User: This site on a Streptomyces peptidoglycan-binding protein mixes greasy side chains with exposed loop backbone and charged groups. How does a binder cover the first while satisfying the rest?

The target sequence is MPPSPASPTAPADEPTLRRHDSGPQVVDLQRRLAQLGLWTLPQRGRFDQHLDEAVQWFQAKYGVRGDPPGVYGPATRRRLESLTS

The starting 89-residue minibinder is SNFNLSLKSKIAMRRFRRKLKKAGKVSKKELTKFLREMVREMRKNGVSTDEILDALMVSGYFLNDNYPETFTVEDVNEIVDKVAEEVLQ

In silico complex, binder last:
Amino acid sequence: MPPSPASPTAPADEPTLRRHDSGPQVVDLQRRLAQLGLWTLPQRGRFDQHLDEAVQWFQAKYGVRGDPPGVYGPATRRRLESLTS
Amino acid sequence: SNFNLSLKSKIAMRRFRRKLKKAGKVSKKELTKFLREMVREMRKNGVSTDEILDALMVSGYFLNDNYPETFTVEDVNEIVDKVAEEVLQ
């Protein structure tokens, strides 16, 4: 089975997620935000405008710096994973 | 960050919040009813599905901030998710 190339913008096992991305890592992001009351919509695994806004709310509420607003990068992921299970 | 909510959406959301305040002690069933009424008003006024979903998410944040002793985070998630699913059908 051929290996997938690593993304140049993030570690292979911790991808940065942003508007228009989809898949199980987006579902995991939605699930974790829901634990904090920041995602109250269906967890459909699509990084739409609503999720963009939810990530921005999370970043503002928890003082996350180092990722662009609405982008689930390494800093945002680290903070969110520290607060959720 | 700012949601781009229309005047029609803001009016419907204020009426929803006013219903909560006026009712005082609100059950999960009443909360669901009030959210459904908010969605119906917005649809009647031509508000898009995406904007209705924005309004539902903001209403969830409002509930978590202002009714934490009445509804758990799980209660709010369950109820808002249910109403959002209805919108998406």

Advisor: It needs both nonpolar packing and hydrogen bonds. Here the binder's third and fourth helices lie against the target's Gly37 to Arg44 loop and neighbouring helices, and its N-terminal loop reaches target Glu53. All structures and binding effects here are model predictions, so experiments might show otherwise.

User: Take glutamate in place of binder Asp54, which hydrogen-bonds to target His50. Is this design predicted to at least match the starting sequence?

Advisor: Yes, it surpasses it and becomes the parent sequence, the base for further swaps. Glu54 keeps the bond, though near the like charge of target Glu53. Binder Ser1, Phe3 and Asp50 gain contacts with target Gln56, Gln49 and His50 respectively, which may explain the improvement.

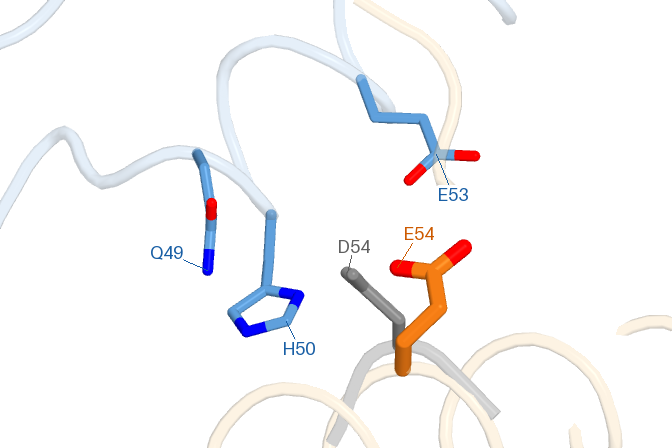
Glutamate in place of Asp54 near target Gln49, His50 and Glu53, with the old side chain gray, the new orange and target residues blue. Throughout, dashed lines are the polar contacts of just the one model drawn; the text counts only contacts that most of the models share.

User: Binder Leu53 packs against target Leu41 and His50. Would phenylalanine in its place bind weaker or stronger than the parent sequence?

Advisor: Much weaker, by prediction, with no reliable placement on the target. A rigid ring may not fit the space that leucine fills.

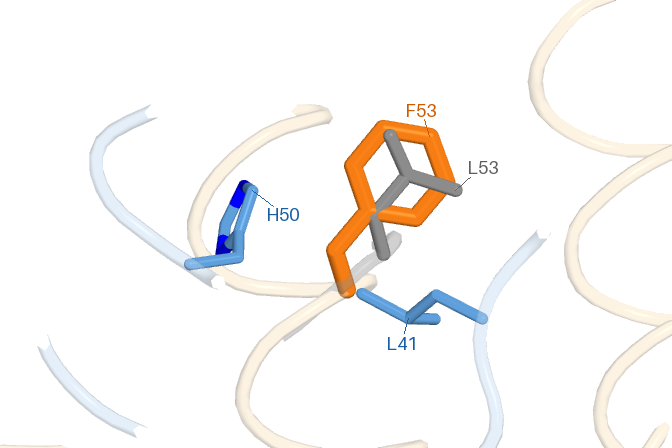
Phenylalanine in place of Leu53, beside target Leu41 and His50.

User: Would valine in place of binder Leu56, which only grazes target Thr40 and Leu41, change binding?

Advisor: Yes, predicted binding is far weaker, and no convincing complex forms. Such faint contacts don't explain that. Valine suits helices less well and might unsettle the binder itself.

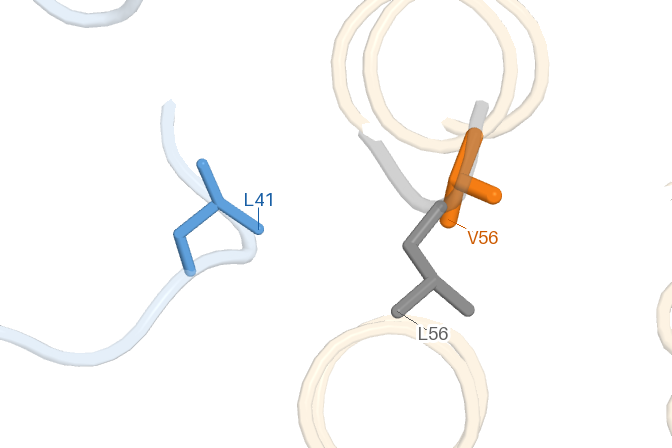
Valine in place of Leu56, near target Leu41.

User: Consider tyrosine in place of binder Phe3, lysine for Asp81, arginine for Ala84 and proline for Leu88. Phe3 touches target Gln49, Asp81 bonds backbone to backbone with Thr40, Asp81 and Ala84 meet Pro42, and Leu88 meets Arg44. How does this design compare?

Advisor: It is predicted to bind far worse, with its position unresolved. Positive charges near target Arg44 or a proline in the helix could be responsible, but no swap is isolated.

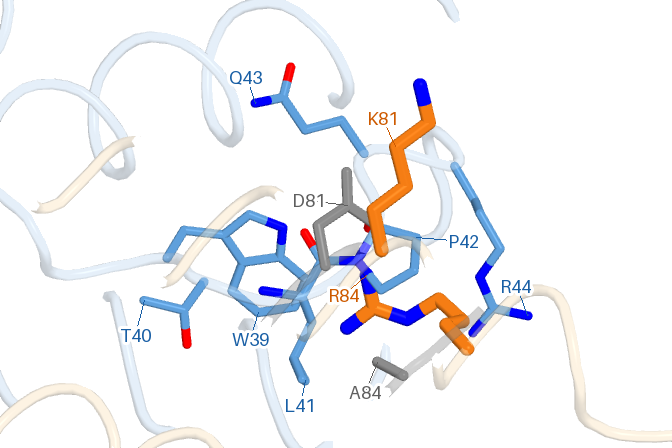
Arginine in place of Ala84 and lysine in place of Asp81, overlaid on the parent's pose near target Thr40, Pro42 and Arg44.

User: Would valine in place of binder Leu53, leucine for Glu54, phenylalanine for Ala84 and tyrosine for Leu88 disrupt binding? The old residues touch target Leu41, His50, Pro42 and Arg44.

Advisor: Yes, severely, in the prediction, leaving no dependable arrangement. Leucine cannot make Glu54's hydrogen bond, and the rings may crowd the target loop, though the causes can't be separated.

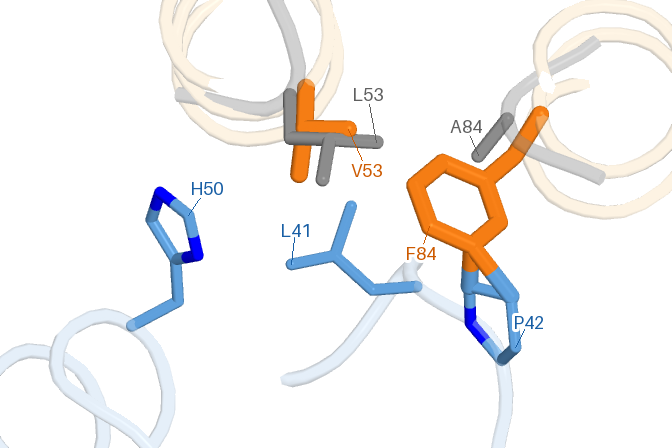
Phenylalanine in place of Ala84 and valine in place of Leu53, near target Leu41, Pro42 and His50.

User: Does leucine alone in place of binder Ala84, which rests on target Pro42, at least equal the parent sequence?

Advisor: No, it is predicted to fall far short, without a settled binding position. Arginine, phenylalanine and leucine here all appear in much poorer designs, suggesting room for only a small side chain.

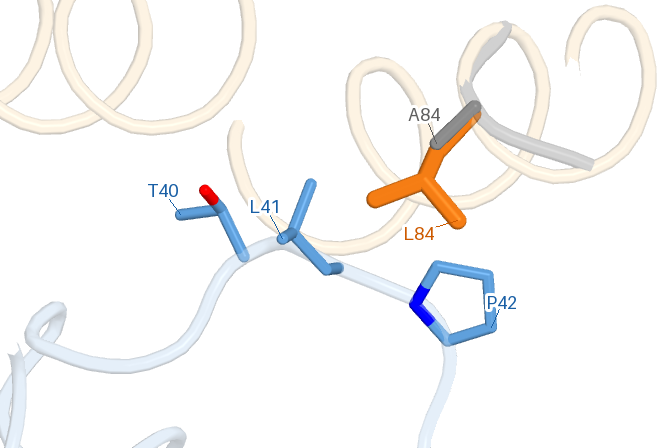
Leucine in place of Ala84, overlaid on the parent's pose beside target Thr40, Leu41 and Pro42.

User: Take valine in place of binder Asn2, aspartate for Glu54, leucine for Met57 and threonine for Asp81. Asn2 brushes target Glu53, Glu54 bonds to His50, Met57 covers Trp39, Leu41 and His50, and Asp81 meets Thr40 and Pro42. Weaker or stronger?

Advisor: Stronger, the prediction says, and this becomes the parent sequence. Val2 packs against target Glu53 and Gln56, while Thr81 adds a hydrogen bond to Thr40's backbone. Leu57 keeps Trp39 and Leu41, and Asp54 keeps His50, although the contacts gained with Glu54 disappear. The new packing and bond plausibly help, but no swap earns sole credit.

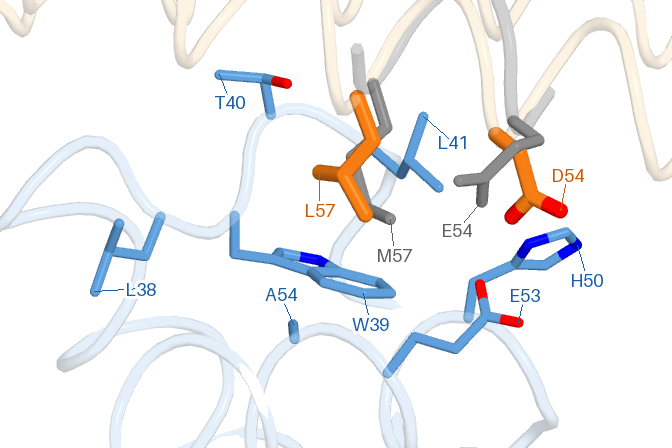
Leucine in place of Met57 and aspartate in place of Glu54, near target Trp39, Leu41, His50 and Glu53.

User: Would leucine in place of binder Ser1, methionine for Leu57, isoleucine for Gly60 and glycine for Thr81 change binding? Ser1 has no steady partner, Leu57 covers target Trp39 and Leu41, Gly60 skims Thr40, and Thr81 holds Thr40 and Pro42.

Advisor: Yes, it is predicted to be much weaker, with no trustworthy fit. Isoleucine may crowd the target loop, and glycine lacks threonine's hydroxyl, but the cause remains uncertain.

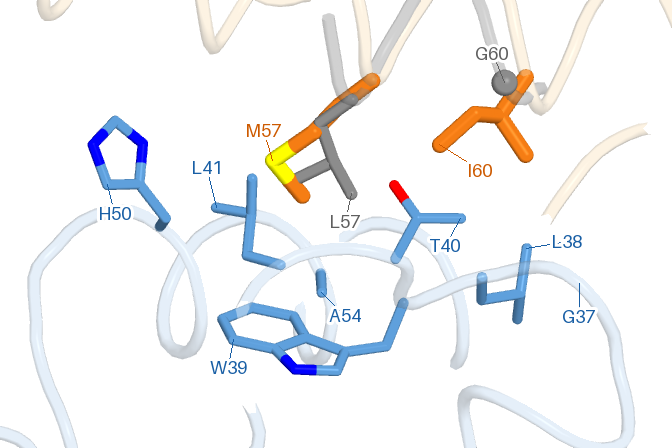
Methionine in place of Leu57 and isoleucine in place of Gly60, near target Trp39, Thr40 and Leu41.

User: How does binding compare with valine in place of binder Ser1, tyrosine for Phe3, phenylalanine for Leu57 and tyrosine for Glu85? Ser1 is free, Phe3 touches target Glu53, Leu57 meets Trp39 and Leu41, and Glu85 meets Pro42.

Advisor: It is far worse in the model, which cannot place the binder with confidence. Added bulk at position 57 is one possible cause among several.

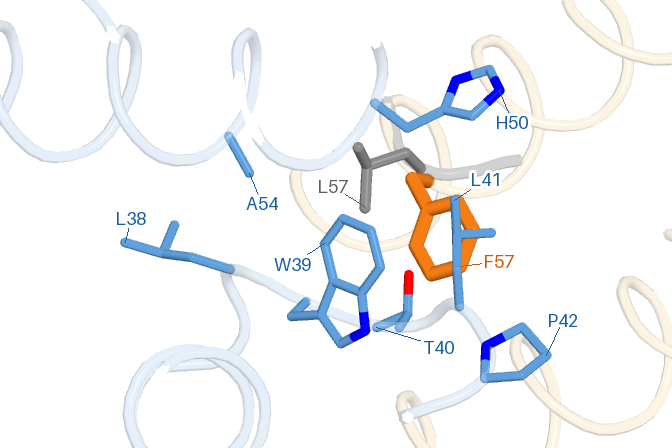
Phenylalanine in place of Leu57, overlaid on the parent's pose near target Trp39, Leu41 and His50.

User: Binder Val2 lies against target Glu53 and Gln56, and Thr81 against Thr40 and Pro42. Would asparagine in place of Val2 and glycine for Thr81 disrupt binding?

Advisor: Yes, predicted binding is weaker. Asn2 makes no steady contact, and Gly81 keeps only the backbone-to-backbone bond with target Thr40. Either loss could matter.

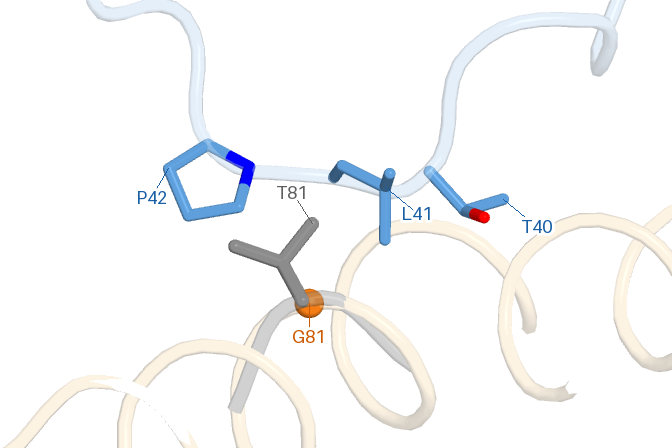
Glycine in place of Thr81, beside target Thr40, Leu41 and Pro42.

User: Neither binder Asn4 nor Leu5 steadily touches the target. Does lysine in place of Asn4, with phenylalanine for Leu5, at least match the parent sequence?

Advisor: Yes, it is predicted to surpass it and becomes the new parent sequence. Neither new residue makes steady contact, but binder Asp50 now packs against and hydrogen-bonds to target His50. The effect is presumably indirect.

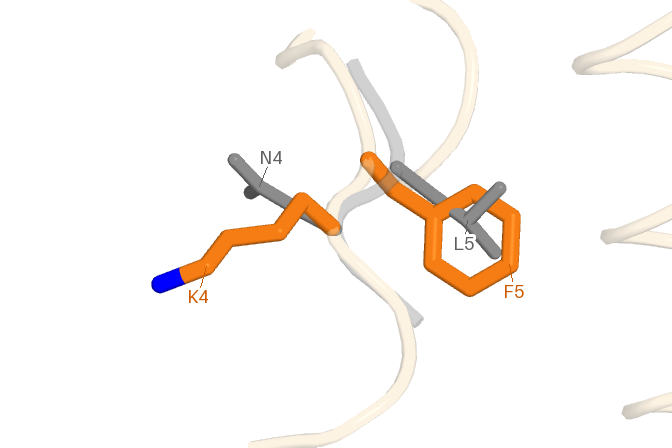
Lysine in place of Asn4 and phenylalanine in place of Leu5, with no target residue close enough to draw.

User: Binder Asn64 hydrogen-bonds to the backbone of target Gly37. Is aspartate in its place weaker or stronger?

Advisor: Probably neither. Predicted binding is roughly equal, and the parent sequence stays. Asp64 merely brushes target Leu36 and Gly37, and binder Thr81 loses its packing on Pro42. The Gly37 bond seems dispensable.

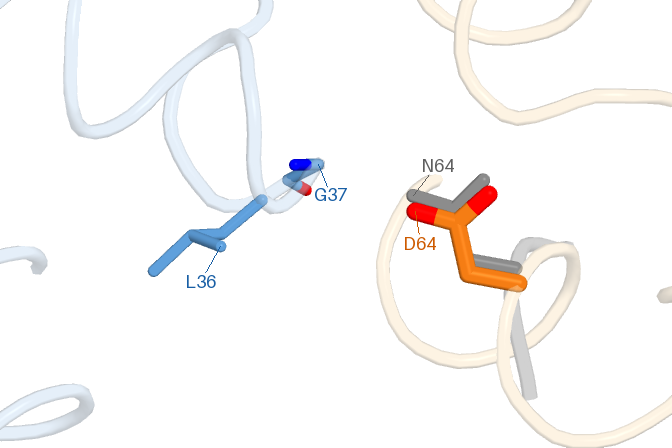
Aspartate in place of Asn64, near target Leu36 and Gly37.

User: Would serine in place of binder Asp50 and histidine for Tyr61 change binding? Asp50 engages target Gln49 and His50, while Tyr61 bonds to Leu38's backbone and packs against Leu38 and Trp57.

Advisor: Yes, predicted binding is far weaker, and the complex is poorly defined. Both replacements are shorter and may not reach their partners, though either could be the main cause.

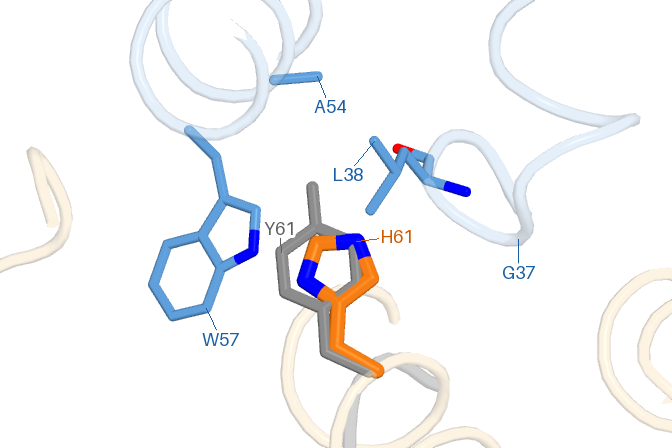
Histidine in place of Tyr61, overlaid on the parent's pose near target Leu38 and Trp57.

User: Binder Val2 now touches target Trp57 as well as Glu53 and Gln56, and Thr81 still holds Thr40 and Pro42. With asparagine in place of Val2 and glycine for Thr81, how does this parent sequence fare?

Advisor: Predicted binding is far worse. Asn2 only grazes target Glu53 and Gln56, and Gly81 again keeps just its backbone bond. Binder Leu57 gains target His50 and Asp54 moves clear of Glu53, apparently without compensating. The steeper drop may reflect Val2 having more to lose.

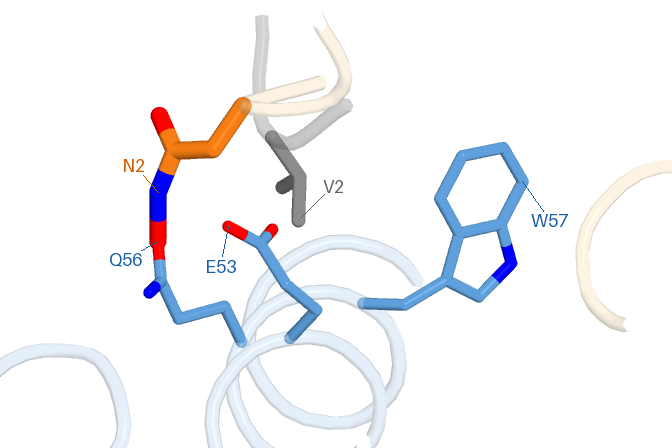
Asparagine in place of Val2, near target Glu53, Gln56 and Trp57.

User: Would those same two swaps, plus methionine in place of binder Leu57 and serine for Pro68, disrupt binding? Leu57 covers target Trp39 and Leu41, and Pro68 has no steady partner.

Advisor: Yes, greatly, by prediction. Asn2 makes a backbone hydrogen bond to target Glu53, Met57 trades Trp39 for His50, Ser68 stays free, and Gly81 keeps only its backbone bond. The shared pair already gives a large drop, so the other two swaps can't be blamed.

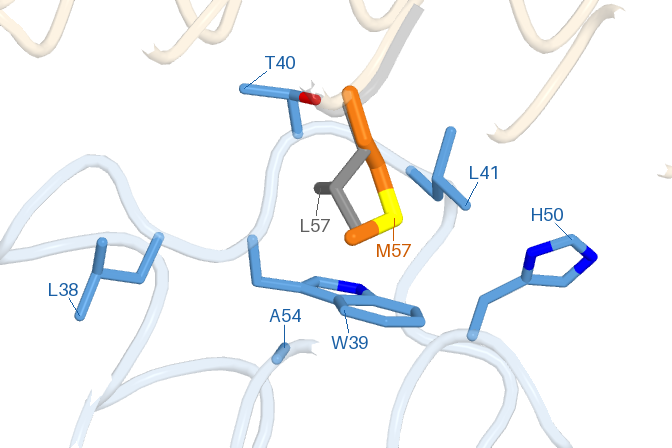
Methionine in place of Leu57, near target Trp39, Leu41 and His50.

User: Take valine in place of binder Leu56, which skims target Thr40 and Leu41, and aspartate for Leu57, which covers Trp39 and Leu41. Does this at least equal the parent sequence?

Advisor: No, it falls far short in the prediction, with no credible docking. Burying a charge against greasy residues is probably costly, but Val56 alone also did badly in an earlier design.

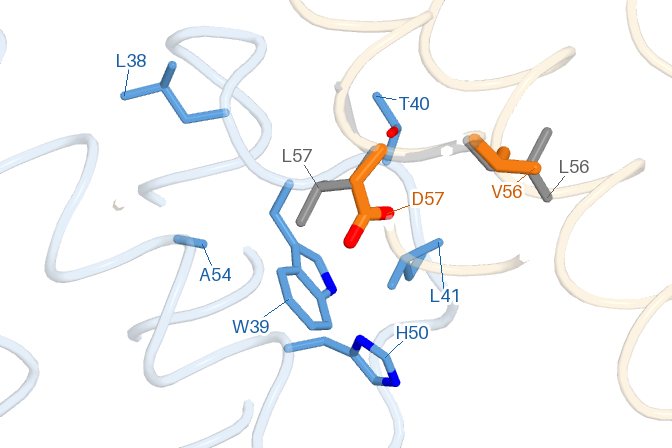
Aspartate in place of Leu57 and valine in place of Leu56, overlaid on the parent's pose near target Trp39 and Leu41.

User: Which design is best overall, and what does this target want?

Advisor: The best carries Val2, Lys4, Phe5, Leu57 and Thr81, with Asp54 restored. It is predicted to bind far better than the start, through a confidently modelled interface.

Its sequence is SVFKFSLKSKIAMRRFRRKLKKAGKVSKKELTKFLREMVREMRKNGVSTDEILDALLVSGYFLNDNYPETFTVEDVNEIVTKVAEEVLQ

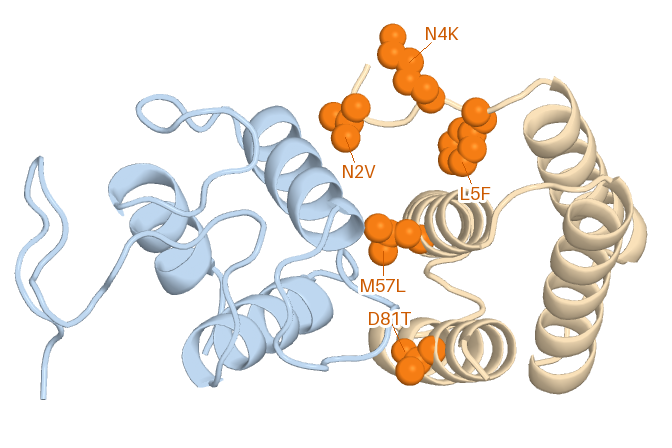
The final complex, with the target pale blue, the binder pale orange and side chains that differ from the start as orange spheres.

The predictions favor leucines at binder positions 53 and 57 over target Leu41, with Leu56 kept beside them and Tyr61 against target Leu38 and Trp57. Target His50 suits acidic partners, aspartate at binder position 50 and aspartate or glutamate at 54.

Along target Thr40 and Pro42, they favor Thr81 for hydrogen bonding and a small Ala84. At the binder's N-terminus, nonpolar Val2 and Phe3 cover target Glu53 and Trp57, perhaps helped indirectly by Lys4 and Phe5. Position 64 tolerates asparagine or aspartate.

They disfavor phenylalanine at binder position 53, valine at 56, bulk at 84, and Asn2 paired with Gly81. A ring or charge at 57 also looks risky, though neither appears alone.